User: How can a nanobody grip a surface where aromatic and aliphatic side chains lie among histidines, charges and exposed backbone? It has to cover the greasy parts without stranding polar groups away from water. The target is a bacterial DUF5615 domain-containing protein.

Target: MHFKLDENADPRWRLPLEHAGHFVSTVSEEALSGSDDDVIAKVCLQKRFALITVDQGFAQIIHYPPQQYPGIIVLRHPKPTLAGMRKLIAQIADALNRQSVDGELWIVEPGRIRIHRSQSAPLA

Starting nanobody: QVQLQESGGGLVQAGGSLRLSCAASGNNFSDNSKGWYRQAPGKEREFVAAINIVGYQLYADSVKGRFTISRDNAKNTVYLQMNSLKPEDTAVYYCASGDGAYWGQGTQVTVSS

Predicted starting complex, target first:
């Protein structure tokens, strides 16, 4: 699966996804550094990349409806060391063995993943 | 800036083999996946193979079992070993960064029957 790591993420975080057979690109590789959040989201739509970000603004489901994206993954860590962030990425890689992130918003924290799926509400 | 230079193309008979090379220059070779794409005359460019930064390989169904992608990070080079070549493999082969941001000039592969 292809992922886009936003400009605020350290490229070295990506290794657990790469070891699990995924492909990761970064904003600096595409000369998108300093880009507006809306520009990065549009690139992910056009290229069909799942976004991995530390920017909580992408968790705004009205502005970034998850069903329109191949995946939005927001990382939250109280102590964002290289090892700590790689553990969060490893949690993503492991979860992807069991389920797809397509059309979903994942909030990834140490030891848990919270999943939002946008869909038509069930009829009451 | 990244520059990609393909080599190793040529004319080969059906059933033969070729090895394509893609030399990368610039400071992002090891930080990127790389891929091979091809374009036959009058057709759209199509995916052939990709390799990620730790060596995981992905292939188009039409080339699985016949083509092998590999990388040598010490030489900043990606290879495509093409075996059991068919006339339908005739195309210009391009090396590209995995996200499609940078492309080589292409090398012609012609497979005669």
């Amino acid at each position: 699966m292809h992922f886009k790591l936003d400009e605020n993420a350290d490229p070295r975080w990506r290794l657990p996804l790469e070891h699990a057979g995924h492909f990761v690109s970064t904003v600096s590789e595409e000369a998108l550094s300093g880009s507006d959040d809306d520009v990065i989201a549009k690139v992910c739509l056009q290229k069909r990349f799942a976004l991995i970000t530390v920017d909580q603004g992408f968790a705004q489901i009205i502005h970034y409806p998850p069903q329109q994206y191949p995946g939005i993954i927001v990382l939250r860590h109280p102590k964002p060391t290289l090892a700590g962030m790689r553990k969060l990425i490893a949690q993503i890689a492991d979860a992807l063995n069991r389920q797809s992130v397509d059309g979903e918003l994942w909030i990834v924290e140490p030891g848990r993943i919270r999943i939002h799926r946008s869909q038509s509400a069930p009829l009451a | 800036q990244v520059q990609l230079q393909e080599s190793g193309g040529g004319l080969v008979q059906a059933g033969g083999s070729l090895r394509l090379s893609c030399a990368a220059s610039g400071n992002n070779f090891s930080d990127n996946s790389k891929g091979w794409y091809r374009q036959a005359p009058g057709k759209e460019r199509e995916f052939v193979a990709a390799i990620n930064i730790v060596g995981y390989q992905l292939y188009a169904d039409s080339v699985k079992g016949r083509f092998t992608i590999s990388r040598d990070n010490a030489k900043n080079t990606v290879y495509l070993q093409m075996n059991s070549l068919k006339p339908e493999d005739t195309a210009v082969y391009y090396c590209a960064s995995g996200d499609g941001a940078y492309w080589g000039q292409g090398t012609q592969v012609t497979v005669s029957s």

Reply: Initially, the binder's CDR2 loop lies across target Glu18 to Phe23, with CDR1 at target Arg14 and CDR3 by target Phe49. Numbering runs sequentially along each chain, without an antibody scheme. All structures and binding effects here are computed predictions, not measurements. Each mutant is built on and compared with the baseline, the best design so far.

User: Binder Asp31 makes a backbone hydrogen bond to target Arg14, Val54 touches target Glu18 and His19, and Tyr56 covers target Gly21 and Phe23. With Asp31→Glu, Val54→Ile and Tyr56→Phe, does it bind less or more avidly?

Reply: Less avidly, by prediction, so the starting design stays. No reliable pose emerges, and these three conservative mutations cannot be separated.

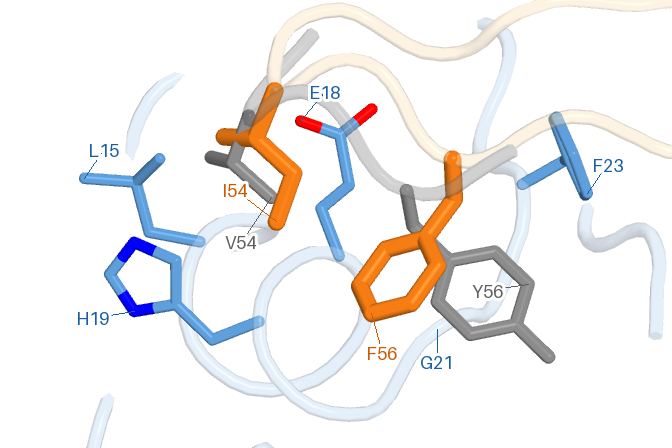
Tyr56→Phe and Val54→Ile near target Glu18, His19 and Phe23, with old side chains gray, new ones orange and target residues blue. The close-ups each come from a single predicted structure, whose polar contacts are dashed; a bond that most other predictions lack is treated as absent in the text.

User: Binder Ile51 grazes target Phe23, and Gly98 grazes target His2. Asp99 contacts target Lys47 and Phe49, close to the like charges of Glu29 and Glu30. Does a mutant with Ile51→Leu, Gly98→Asp and Asp99→Glu retain, exceed or fall short of baseline binding?

Reply: It exceeds it in the prediction and becomes the baseline. Asp98 hydrogen-bonds to target Ser25 and the backbone of Thr26 and Val27. Glu99 bonds to target His2 and rests on Phe23, Ser25 and Phe49, while Leu51 stays peripheral. New hydrogen bonds and less repulsion probably help, though no single mutation can take the credit.

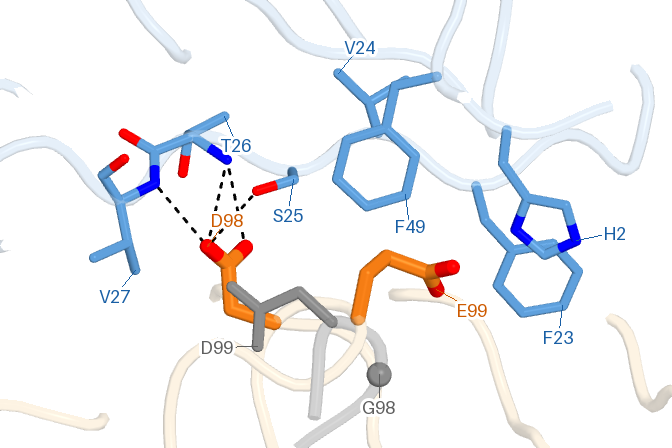
Asp99→Glu and Gly98→Asp beside target His2, Phe23 through Val27, and Phe49.

User: Binder Ile53 leans on target Arg14 and Glu18, with a backbone hydrogen bond to the latter. Does Ile53→Asp impair binding?

Reply: Yes, predicted binding is badly impaired, with no dependable pose. The mutation probably trades useful packing for repulsion from target Glu18.

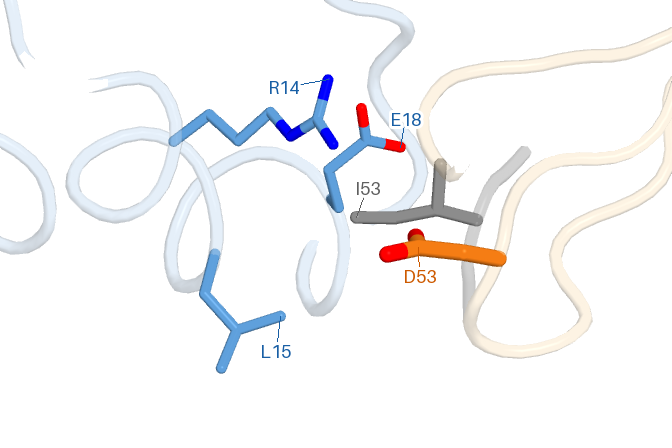
Ile53→Asp laid onto the earlier pose, near target Arg14, Leu15 and Glu18.

User: Binder Glu99 hydrogen-bonds to target His2 and lies against Phe23, Ser25 and Phe49. Does Glu99→Leu disrupt association?

Reply: No, modelled association is promoted, and this mutant is the new baseline. Leucine gives up the hydrogen bond but touches all four target residues. A site lined by two phenylalanines plausibly prefers hydrocarbon to a carboxylate, which is costly to strip of water.

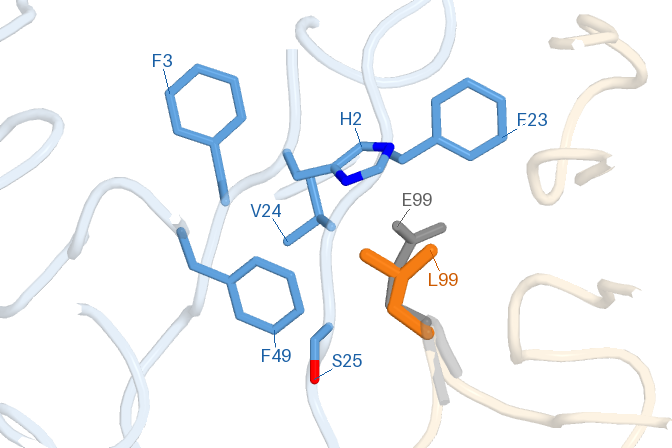
Glu99→Leu among target His2, Phe23, Ser25 and Phe49.

User: Binder Leu51 skims target Phe23, Leu58 touches target His2 and Phe23, and Asp98 bonds to target Ser25 through Val27. Do Leu51→Asp, Leu58→Ile and Asp98→Glu push affinity up or down?

Reply: Down, and sharply, in the prediction. There is no trustworthy pose to read. Charge at the usually inward-facing position 51 or extra length at 98 could be responsible, but this mutant isolates neither.

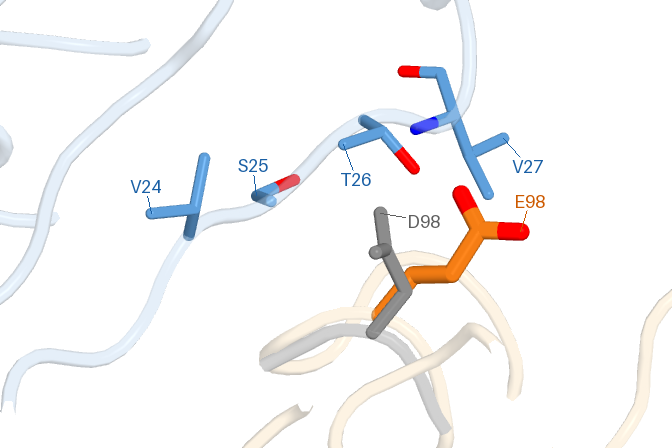
Asp98→Glu laid onto the earlier pose, beside target Val24 through Val27.

User: Alongside Asp98 and its hydrogen bonds, binder Leu99 sits against target Phe23 and Phe49, and Tyr102 against target Val27. How does binding shift, if at all, with Asp98→Glu, Leu99→Ile and Tyr102→Ser?

Reply: Computed binding shifts far downward, leaving no convincing pose. This mutant shares Asp98→Glu with the previous one, which raises suspicion without settling the cause.

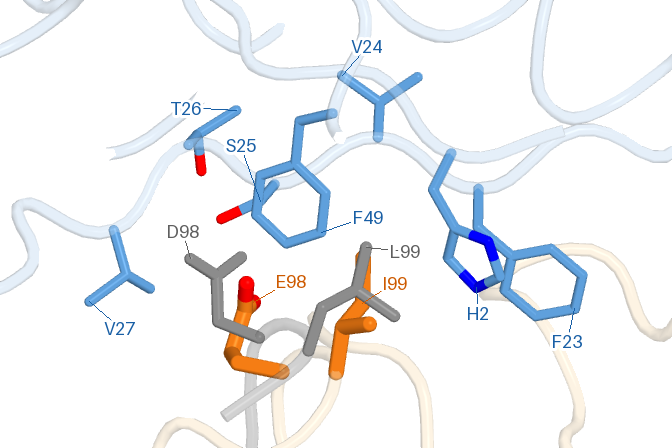
Leu99→Ile and Asp98→Glu near target His2, Phe23, Ser25 and Phe49.

User: Binder Tyr102 rests on target Val27. Does the Tyr102→Ile mutant bind less or more avidly?

Reply: About equally avidly, as modelled, so the baseline keeps tyrosine. Isoleucine makes no lasting target contact, suggesting that the ring contributes little.

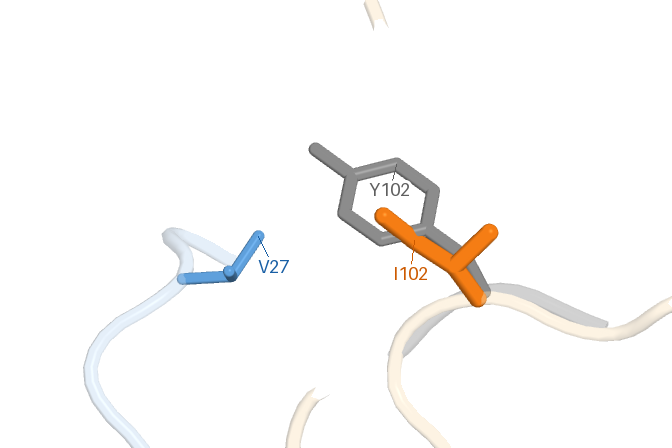
Tyr102→Ile beside target Val27.

User: Binder Gly100 only brushes target Lys47. Does Gly100→Val retain, exceed or fall short of baseline binding?

Reply: It is predicted to fall far short, with no reliable placement. So faint a contact does not explain that. The loop may need glycine's backbone freedom, or lack room for a branched side chain.

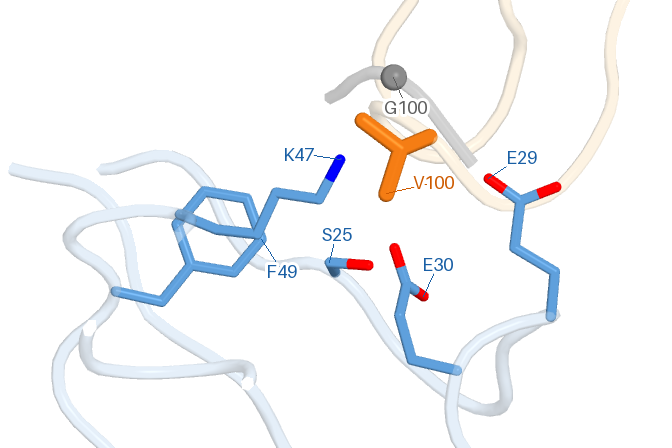
Gly100→Val near target Glu29, Glu30, Lys47 and Phe49.

User: Binder Tyr56 now bonds to the backbone of target His19 and touches Gly21, while Leu99 covers the target's aromatic patch and Tyr102 its Val27. Do Tyr56→Ile, Leu99→Val and Tyr102→Thr impair binding?

Reply: Yes, computed binding is severely impaired. Ile56 keeps its packing but loses the hydrogen bond, and Thr102 has no steady contact. Val99 touches the same residues as leucine, though the shorter side chain may fill the space less well. Any of these could contribute.

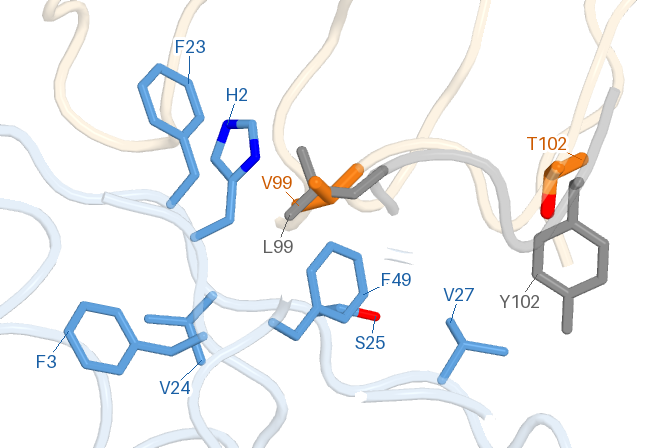
Leu99→Val and Tyr102→Thr near target His2, Phe23, Val27 and Phe49.

User: Binder Asp98 hydrogen-bonds to target Ser25 and the backbone of Thr26 and Val27. Does Asp98→Glu alone disrupt association?

Reply: Yes, predicted association is strongly disrupted. Glutamate gains a salt bridge to target Arg14 and still bonds to Ser25 and Thr26, but loses the Val27 bond and the close packing. Binder Asn52 also loses a bond to target Glu18, and binder Ala101 leaves target Val27. One extra methylene apparently spoils a fit that the salt bridge cannot replace.

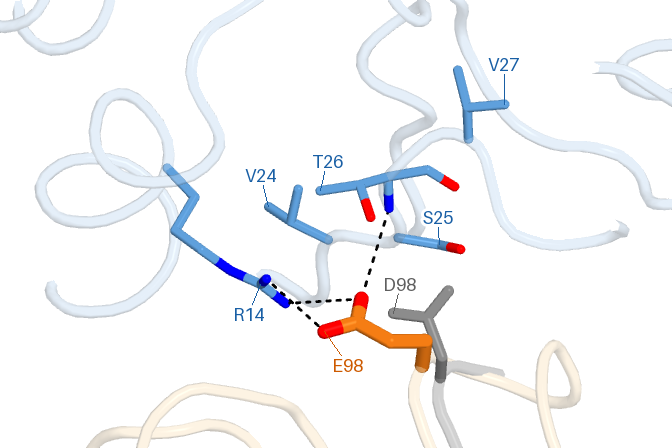
Asp98→Glu with target Arg14 and Val24 through Val27.

User: Starting from that same aspartate against target Ser25 through Val27, does Asp98→Thr push affinity up or down?

Reply: Far down, by prediction, and no credible pose remains. With glutamate also disfavored, the site seems to need both a carboxylate and a short reach.

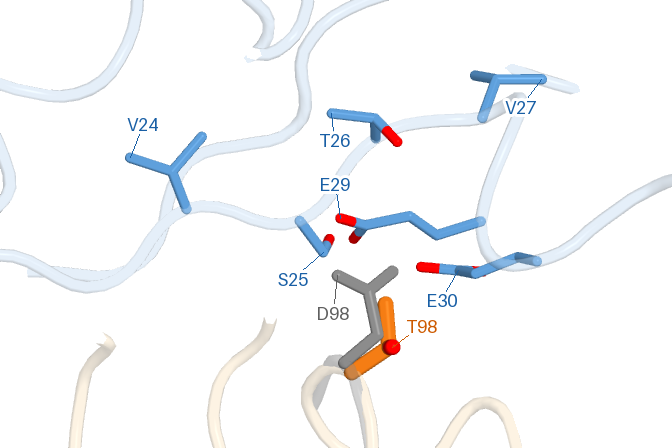
Asp98→Thr near target Ser25, Thr26, Val27 and Glu29.

User: Binder Leu58 lies against target His2 and Phe23. How does binding shift with Leu58→Glu?

Reply: It shifts upward in the model, making this the baseline. Glu58 keeps both contacts and adds a hydrogen bond to target His2. Its methylenes probably preserve the packing while its tip satisfies the histidine.

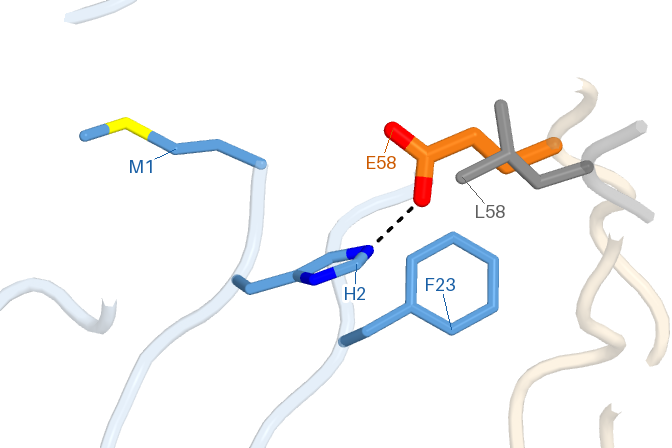
Leu58→Glu beside target Met1, His2 and Phe23.

User: Binder Gln57 scarcely reaches target Phe23. Does the Gln57→Val mutant bind less or more avidly?

Reply: About equally avidly, by computation, and it is not carried forward. Valine is just as marginal, so this side chain probably matters little to the interface.

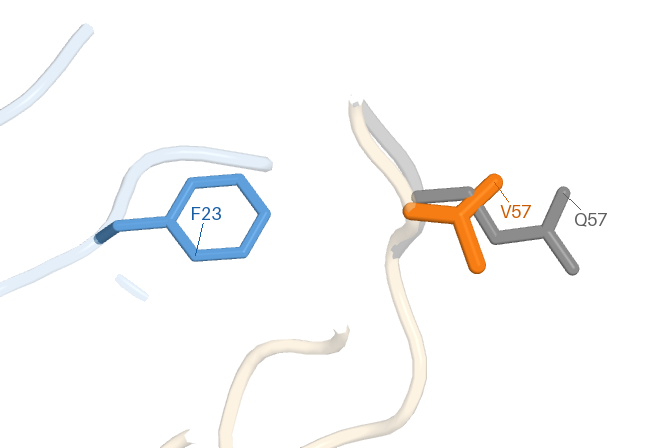
Gln57→Val near target Phe23.

User: Binder Ser33 now makes only glancing contact with target Phe23. Does Ser33→Asn retain, exceed or fall short of baseline binding?

Reply: It retains it in the prediction, so serine stays. Asparagine adds a hydrogen bond to the backbone of target Val24, which may merely replace bonds to water.

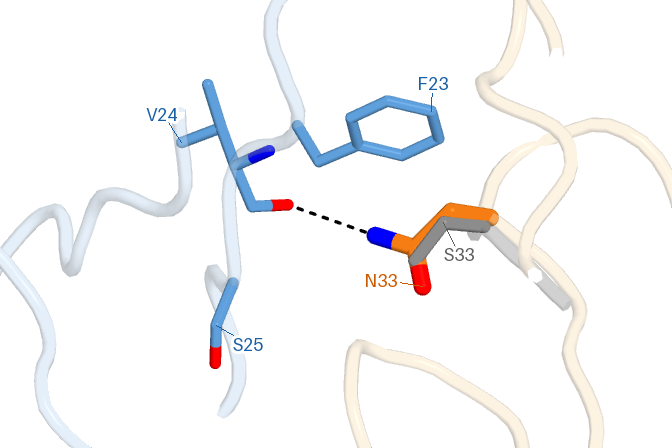
Ser33→Asn beside target Phe23, Val24 and Ser25.

User: Binder Glu58 bonds to target His2 and touches Phe23. Does Glu58→Gln impair binding?

Reply: No, predicted binding is left intact, and the baseline is unchanged. Glutamine makes the same contacts, suggesting that the advantage over leucine comes from hydrogen bonding and does not require charge.

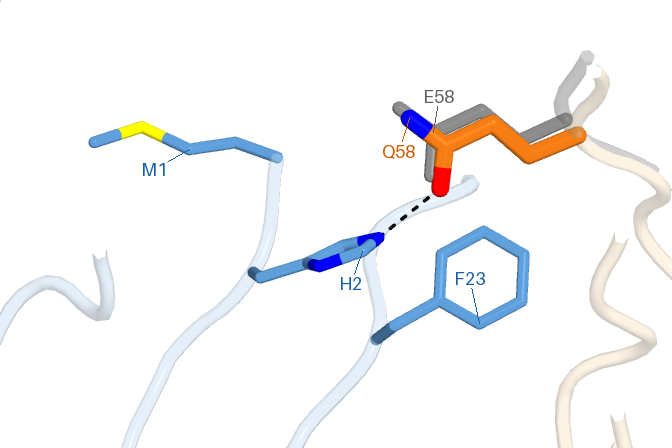
Glu58→Gln beside target Met1, His2 and Phe23.

User: Binder Val54 sits on target Glu18 and His19. Does Val54→Ile alone disrupt association?

Reply: No, modelled association is essentially unaffected, and valine stays. Isoleucine touches the same pair, and binder Asp98 gains a backbone hydrogen bond to target Ser25 without evident benefit. The target helix seems to accept either size.

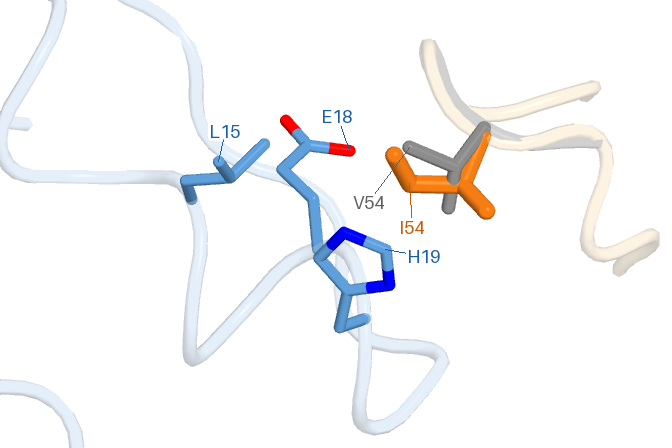
Val54→Ile against target Leu15, Glu18 and His19.

User: Binder Leu99 nestles among target His2, Phe23, Ser25 and Phe49. Does Leu99→Tyr push affinity up or down?

Reply: Predicted affinity goes steeply down, with no settled pose. Despite the aromatic neighbors, tyrosine is probably too long and rigid for this space.

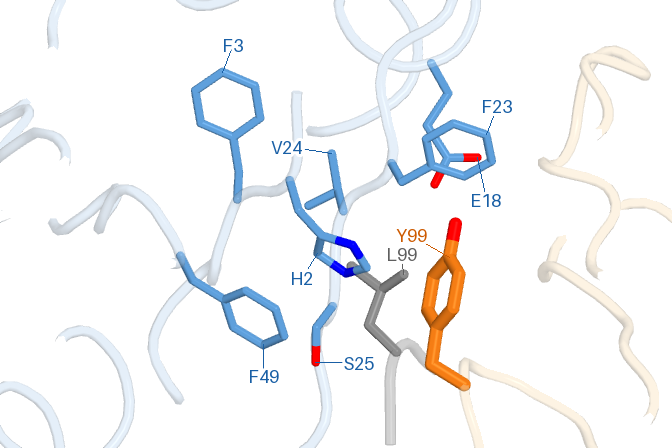
Leu99→Tyr among target His2, Phe23, Ser25 and Phe49.

User: Binder Tyr56 covers target His19 and Gly21 and bonds to the His19 backbone. How does binding shift with Tyr56→Ala?

Reply: It hardly shifts in the prediction, so tyrosine stays. Alanine touches only target Gly21, implying that the ring and its bond are dispensable. Since position 102 also tolerates a substitution, Val99 becomes the likeliest, though unproven, cause of the earlier loss involving those positions.

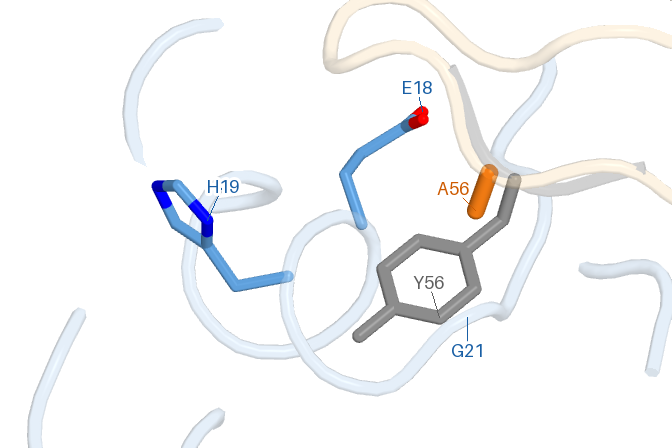
Tyr56→Ala near target Glu18, His19 and Gly21.

User: Which design is best overall, and what does this target want?

Reply: The best carries Ile51→Leu, Leu58→Glu, Gly98→Asp and Asp99→Leu. It is predicted to bind far better than the start, with moderate confidence in its interface.

Final nanobody: QVQLQESGGGLVQAGGSLRLSCAASGNNFSDNSKGWYRQAPGKEREFVAALNIVGYQEYADSVKGRFTISRDNAKNTVYLQMNSLKPEDTAVYYCASDLGAYWGQGTQVTVSS

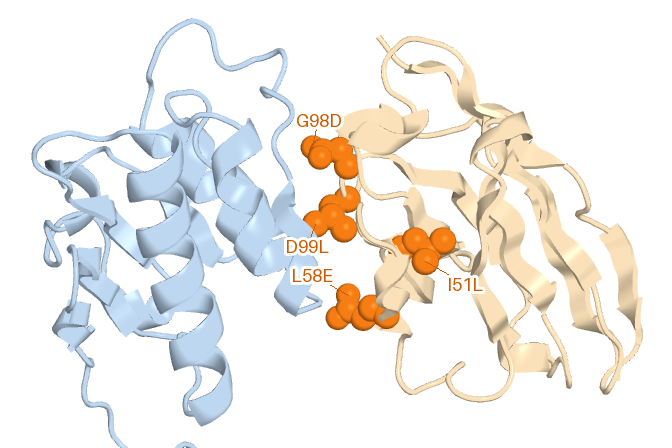
The final complex, with the target pale blue, the binder pale orange and side chains that differ from the start as orange spheres.

The predictions favor a closely fitted CDR3: aspartate at 98 against target Ser25 through Val27, leucine at 99 on target Phe23 and Phe49, and glycine at 100. In CDR2, they favor glutamate or glutamine at 58 to hydrogen-bond with target His2, and isoleucine over aspartate at 53 beside target Glu18. Binder Asn52 bonds to target Glu18 and His22, though no mutant tests it. Binder positions 33, 54, 56, 57 and 102 each tolerate the single mutation tried.

The predictions argue against an acid at 53, a longer or neutral replacement at 98, an acid or a large ring at 99, and bulk at 100. On this surface they favor side chains of the fitting length and polarity over those that simply add a contact.